This target is an M67 family metallopeptidase from Paenibacillus, or possibly one domain of it, and the binder is a 71-residue minibinder.

Target sequence: MTLVYSSVQMSSTLLERLEQYVLSCLPQEGCGALLGHTERGNVHITEFIPIPNISPDPYHHFEFDGPTWVRCVIQEQALIGIFHSHPSTAPVPSREDLQQLQLFGTGMIAYLITGARDSSQSYTEAYLVNPIATLPLLLTLKPVPLRVT

Starting binder: MERILRILKKQLKVLSKSDDPEIQKAYKKLLKKYNEIVNNGASEEDIEELIEAFIEVIGGDKEFRYLPVKV

The predicted pose of the binder on its target:
């Protein structure tokens, strides 16, 4: 059963840690896994796990280190989504992001993008992974409020 | 422990359908280990060894490493 979620929530301390990690990866895209749970129609992100970006062009793309990602899938009971960054563009999914999303299938709920707002400022937007077809599987990203507590 | 075994069972099913002889060879070894654990019970160490064996087989393969798991 799939419920419609109203928001993605995370603590301000966690968001700062995630954005600091992304900053430490510049000029390359940072990426990783999100851990959390759902409660009363909301998604709660409680932790993130950095995953090395092994893309041949990590300045414009991300590709998870395979062993690290597979370990998360198998061992992290709270796995709920992924995040990555746009070092120089707004935190809006690109066509390439949406193509890559299809590889992940139906297991993820939350998707965060940290991107640029101004020359030296960044901000994070939240999305829900939304299946819109099943034969073949087709996933989209639906914008949702990110509530910082 | 049951969640981990359920995940691994799904991944075994996907691997079993591969036409790649090297994947089929790896699948048979993983299946044998998986069945020994299911049939005889397992320590946490046995399960960790199985997990590492799966990671070795599927972690570097773009086709298999993104296998999703419903939560």
């Amino acid at each position: 059963m799939t419920l419609v979620y109203s928001s993605v929530q995370m603590s301000s301390t966690l968001l700062e840690r995630l954005e600091q990690y992304v900053l430490s990866c510049l000029p390359q895209e940072g990426c990783g896994a999100l851990l959390g749970h759902t409660e009363r129609g909301n998604v709660h992100i409680t932790e993130f796990i950095p995953i090395p970006n092994i893309s041949p062009d990590p300045y414009h793309h991300f590709e998870f280190d395979g062993p690290t990602w597979v370990r998360c899938v198998i061992q992290e009971q709270a796995l709920i989504g992924i995040f990555h960054s746009h070092p120089s563009t707004a935190p809006v999914p690109s066509r390439e992001d949406l193509q890559q999303l299809q590889l992940f299938g139906t297991g993820m709920i939350a998707y965060l993008i940290t991107g640029a707002r101004d020359s030296s400022q960044s901000y994070t937007e939240a999305y829900l992974v939304n299946p819109i077809a099943t034969l073949p599987l087709l996933l989209t990203l639906k914008p949702v409020p990110l509530r910082v507590t | 422990m049951e969640r981990i075994l359920r995940i691994l069972k799904k991944q075994l099913k996907v691997l079993s359908k591969s036409d790649d002889p090297e994947i089929q060879k790896a699948y048979k070894k993983l299946l044998k280990k998986y069945n020994e654990i299911v049939n005889n019970g397992a320590s946490e160490e046995d399960i960790e060894e199985l997990i590492e064996a799966f990671i070795e087989v599927i972690g570097g393969d773009k086709e298999f490493r993104y296998l999703p798991v419903k939560v």

The site centres on a target helix carrying the nonpolar P67, V70 and I74 alongside the polar R71 and Q75. Nearby are E63, Q77 and the stretch around L103 and F104. Every structure and binding effect described here is a computational prediction, not a measurement. Mutations are always in the binder, and target residues are identified as such.

## Round 1

The first variant is R3K/E52D/R65E/P68I. In helix 1, R3 hydrogen-bonds to the target's I74 backbone. E52 (helix 3) and R65 (helix 4) form salt bridges with target R71 and E63 respectively, while P68 grazes target F104.

Next to the starting design, this variant is predicted to bind worse. It has no reliable pose. R65E could turn attraction to target E63 into repulsion, but the mutations can't be judged separately.

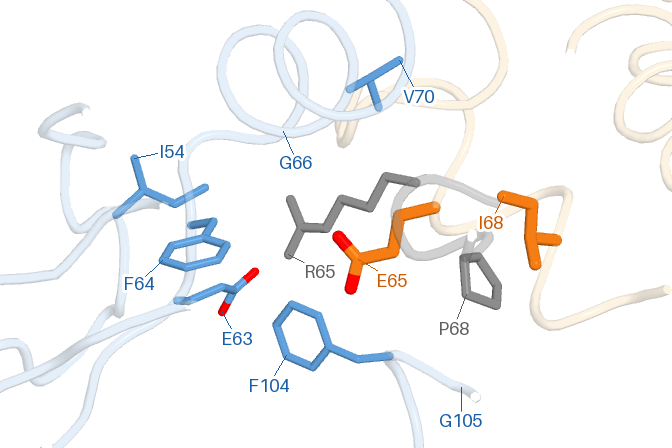
R65E/P68I overlaid on the earlier pose near target E63, V70 and F104, with old side chains gray, new ones orange and target residues blue. Here and below, any dashes link polar atoms that lie close in one sampled model; some don't hold up in repeat predictions, and the text doesn't count them.

## Round 2

Next comes R3S/L67K. Besides its hydrogen bond, R3 rests against target Q77, and L67 in helix 4 brushes target V73.

With these in place, the binder is predicted to underperform the start. Its placement is uncertain. Serine may be too short to replace arginine's contacts.

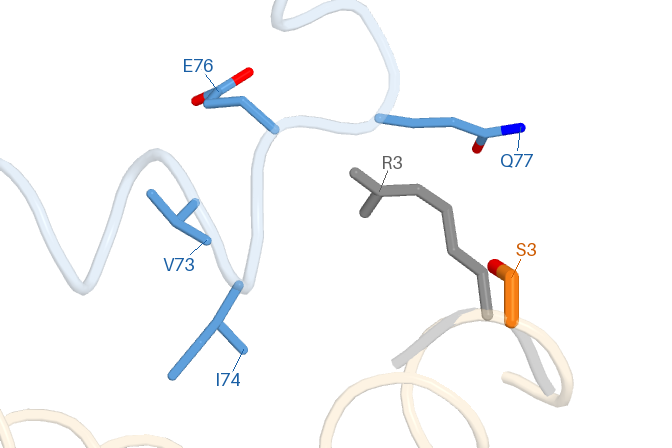
R3S overlaid on the earlier pose near target I74, E76 and Q77.

## Round 3

In E48K/E52F/I58L/L67F, E48 starts out hydrogen-bonded to target Q75 and E52 paired with target R71. I58 sits against target V70, and L67 is peripheral.

Introducing these mutations is expected to lower binding. No dependable pose emerges. Removing two acids and adding a lysine near target R71 plausibly spoils the charge match.

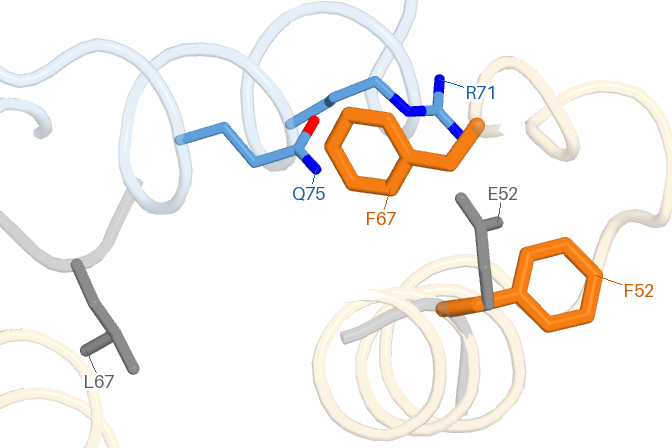
L67F/E52F overlaid on the earlier pose near target R71 and Q75.

## Round 4

Q11E/E52P/F54M/V71A changes the partner of target R71 again. Q11 has no consistent contact, F54 skims target I74, and the binder's last residue, V71, skims target G107.

The variant is modelled as binding less strongly than the start. It finds no clear placement. Proline can't form a salt bridge and may also distort helix 3.

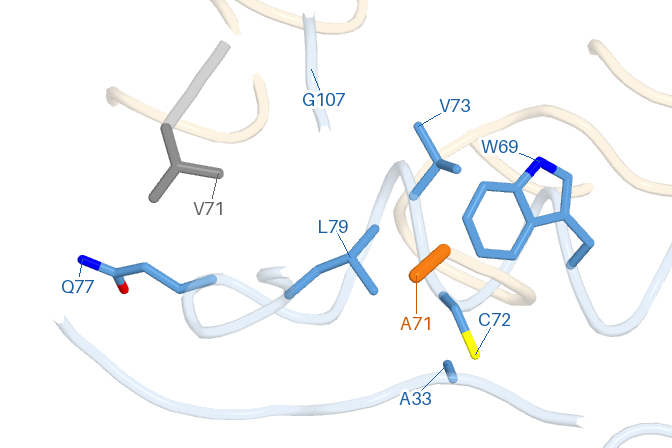
V71A overlaid on the earlier pose near target W69, V73 and G107.

## Round 5

I58T/Y66F alters I58, which covers target V70, and Y66, which lies against target L103 and F104.

Compared with the start, predicted binding is worse. The pose is unreliable. Threonine makes a nonpolar contact more polar and phenylalanine lacks tyrosine's hydroxyl, so either might be responsible.

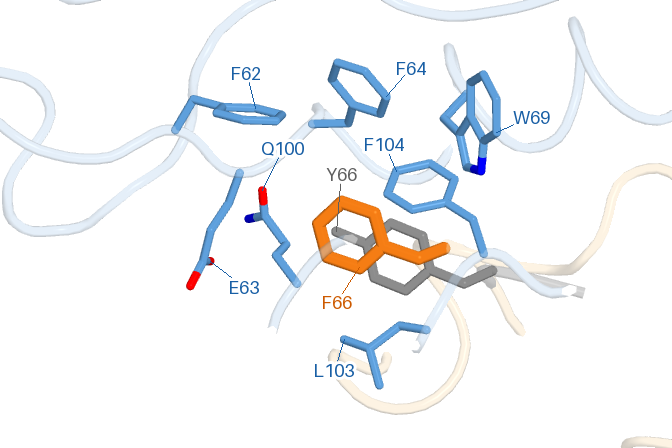
Y66F near target L103 and F104.

## Round 6

The pair here is G59Y/V69D. G59 in helix 3 lightly contacts target G66, P67 and V70, and V69 in helix 4 lightly contacts target V73 and G107.

With both in place, the binder is expected to fall short of the start. It isn't placed with any certainty. Tyrosine may crowd the space glycine leaves, and aspartate would be costly to bury.

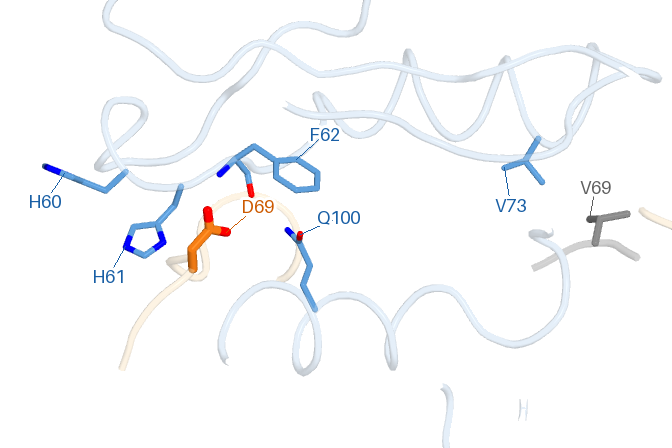
V69D overlaid on the earlier pose near target F62, V73 and Q100.

## Round 7

I7L/I58L swaps the isoleucines lying against target I74 and V70, respectively.

Introducing the leucines lowers predicted binding. There is no trustworthy pose. Leucine has the same size as isoleucine but branches differently, so shape may matter at one or both positions.

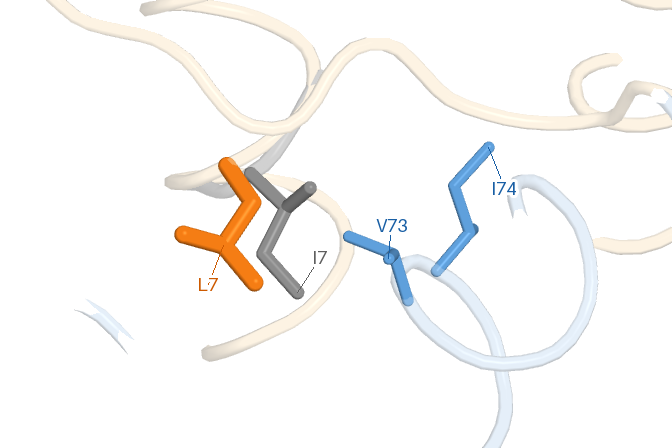
I7L overlaid on the earlier pose near target V73 and I74.

## Round 8

E48T/I55L changes two helix 3 residues: E48, the hydrogen-bond partner of target Q75, and I55, which nestles against target P67 and R71.

This variant is computed to bind less strongly than the start. Its pose is unresolved. Threonine may not reach target Q75, or leucine may fit poorly.

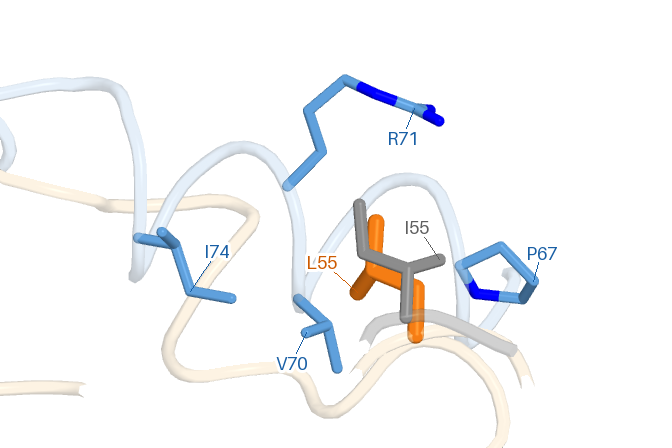
I55L overlaid on the earlier pose near target P67, V70 and R71.

## Round 9

I55D/G59Y replaces two residues a helical turn apart, both next to target P67.

Next to the start, the variant is predicted to bind worse. No convincing pose appears. Aspartate puts charge into a largely nonpolar contact, though G59Y, shared with round 6, could also explain it.

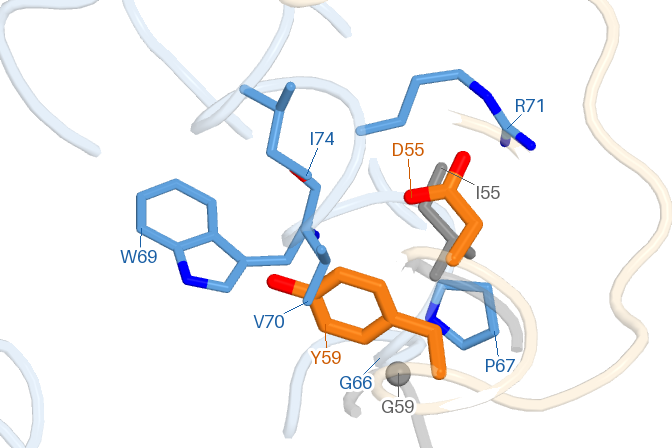
G59Y/I55D overlaid on the earlier pose near target P67, V70 and R71.

## Round 10

R3D/V71I changes R3, beside target I74 and Q77, and the terminal valine, which only skims target G107.

With these mutations, the binder is predicted to trail the start. Its position is again uncertain. Lysine, serine and aspartate at position 3 have all appeared in weaker variants, hinting that arginine's long hydrogen-bonding side chain matters, though none was tried alone.

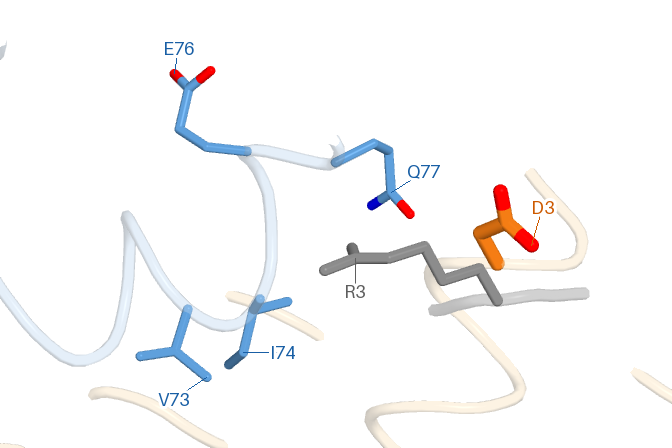
R3D near target I74, E76 and Q77.

## Round 11

I55V/V69S trims the isoleucine against target P67 and R71, and makes the valine near target V73 and G107 polar.

Introducing the pair raises predicted binding, making this the best design so far. V55 keeps the same partners, and S69 still touches its neighbours only lightly, so the contacts don't explain the gain. Valine does preserve isoleucine's branching near the backbone, unlike leucine or aspartate. Both mutations carry forward.

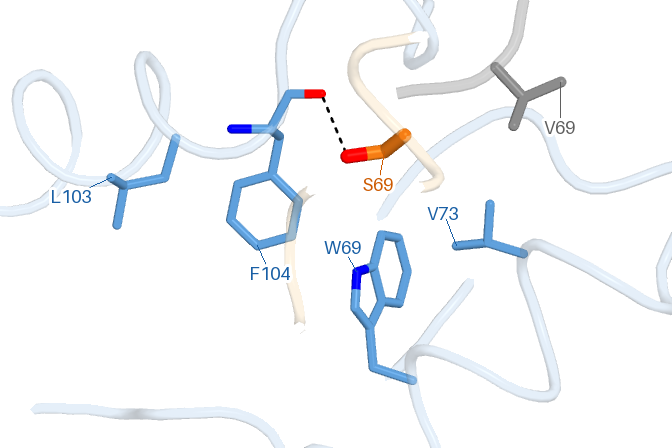
V69S near target W69, V73 and F104, with the old binder overlaid on the new pose.

## Round 12

On that background comes I7M/V55T. I7 now only brushes target V73 and I74, while V55 sits against target P67 and R71.

The variant is modelled as binding far less strongly than the best design so far. It has no dependable pose. Threonine is shaped like valine but carries a hydroxyl, suggesting position 55 needs to stay nonpolar, although methionine may share the blame.

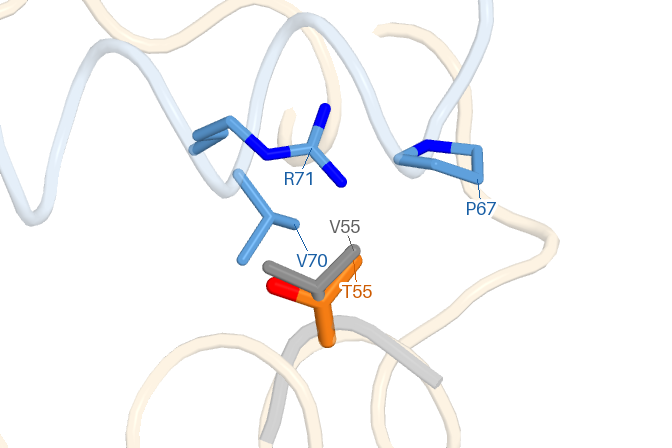
V55T overlaid on the earlier pose near target P67, V70 and R71.

## Round 13

E52D/F64L shortens the acid paired with target R71 and replaces F64, a helix 4 residue with no stable target contact.

Next to the best design so far, this variant is predicted to bind better, and both mutations are kept. D52 holds the salt bridge, and binder E48 now pairs with target R71 too. S69 gains a backbone hydrogen bond with target G107, R65 fits less closely against target E63, and L64 stays off the interface. The added polar contacts may explain the gain. E52D also appeared in round 1, so that loss probably reflects its companions or background.

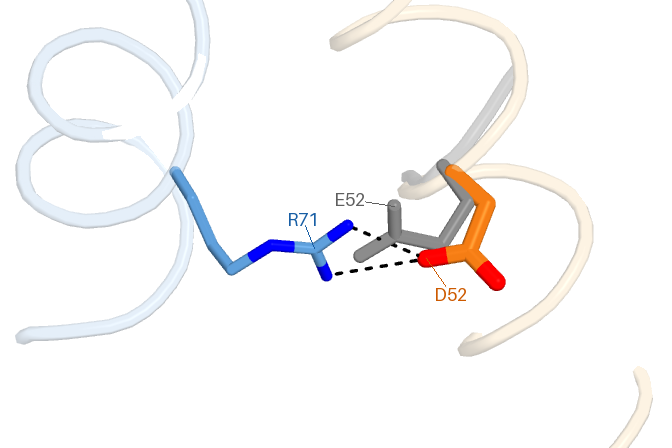
E52D beside target R71.

## Round 14

L8V/F54Y works on two neighbours of target I74: L8 presses against it, and F54 just reaches it.

With this pair in place, the binder is predicted to underperform the best design so far. Y54 settles against target V70 and I74, and binder R3 and I4 gain contacts. However, V8 and I51 pull back from target I74, and E48 loses target R71 and Q75. Those losses apparently outweigh the gains.

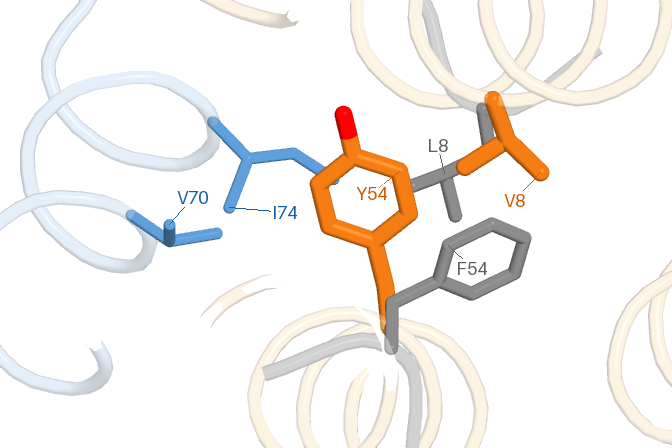
F54Y/L8V beside target V70 and I74.

## Round 15

The next variant is I47F/E48Q/R65V/P68V. I47 has no regular target contact, and E48 engages target R71 and Q75. R65 pairs with target E63 and touches target G66, while P68 now lies against target V70 and V73.

Introducing these is expected to raise binding, and all four carry forward. Q48 gives up the salt bridge but keeps target Q75. V65 covers target G66 and V70, V68 only grazes V70, and F47 stays clear. Binder K62 takes over the bridge to target E63, V55 adds target V70, and Q11 meets target I74. Y66 loses target F104, and S69 loses its hydrogen bonds to target F104 and G107. Fuller coverage of the nonpolar helix face is a plausible reason, but no single mutation can be credited.

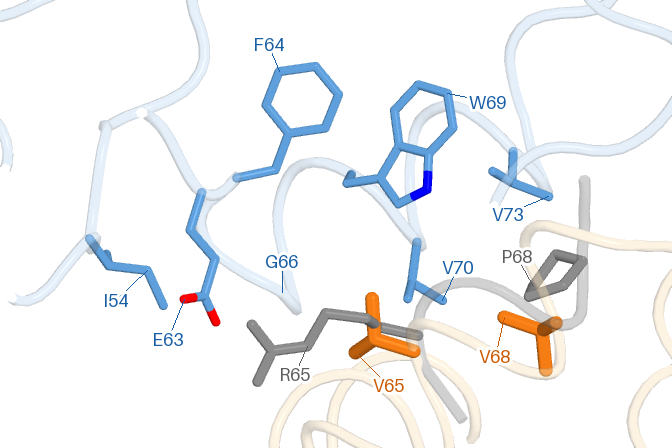
R65V/P68V near target E63, G66, V70 and V73.

## Round 16

A42S/A53Q changes alanines in a loop and in helix 3, neither in steady contact with the target.

The variant is predicted to bind about as strongly as the best design so far, and it isn't adopted. The new residues also stay off the interface, which likely explains the tie.

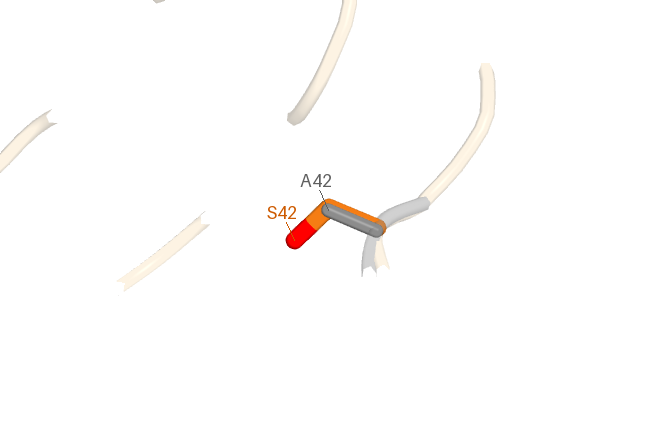
A42S, with no target residue close enough to be drawn.

## Round 17

In Q48R/D52T/K62H/K70Q, the first three original residues engage target Q75, R71 and E63, respectively. K70 lightly touches target Q102 through G105.

Next to the best design so far, predicted binding is far worse. No reliable pose remains. The variant probably forfeits both salt bridges while placing a positive charge near target R71.

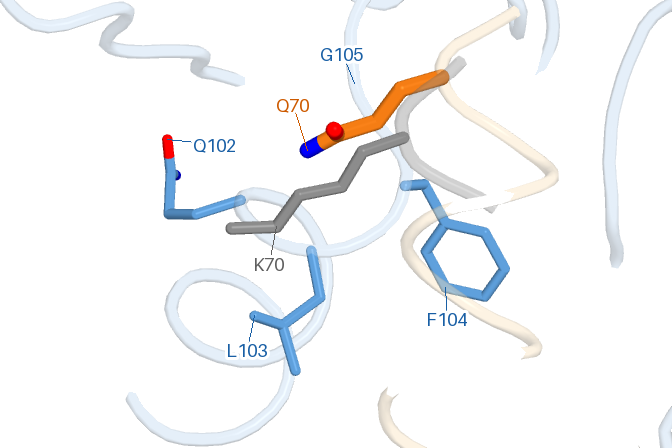
K70Q near target Q102, L103, F104 and G105.

## What the target wants

The best design overall comes from round 15 and carries I47F/E48Q/E52D/I55V/F64L/R65V/P68V/V69S. It is predicted to bind far better than the start, with a confidently modelled interface.

Final binder: MERILRILKKQLKVLSKSDDPEIQKAYKKLLKKYNEIVNNGASEEDFQELIDAFVEVIGGDKELVYLVSKV

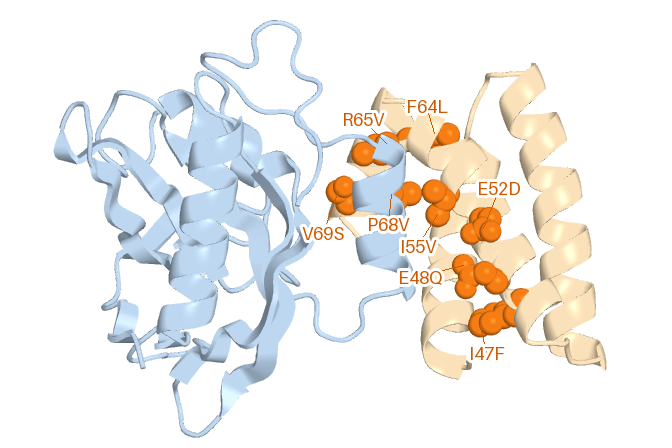
The final complex, with the target pale blue, the binder pale orange and side chains that differ from the start as orange spheres.

The predictions favor close nonpolar coverage of the target helix. Binder I7, L8 and I51, joined by Q11, surround target I74, while V55, I58 and V65 cover target V70. Position 55 does best with a small, branched, nonpolar side chain, and Y66 rests against target L103.

Around that patch, they favor matched polar partners: an acid at 52 for target R71, glutamine or glutamate at 48 for target Q75, and a basic residue such as K62 for target E63. R3 hydrogen-bonds to the target's E76 backbone, and the small S69 to target W69 and the G105 backbone.

The changes to avoid appear to be polarity at 55, bulk at 59, positive charge at 48, loss of the acid at 52, and replacement of R3, I7 or I58. Since mutations always came in groups, these preferences are inferences from combinations.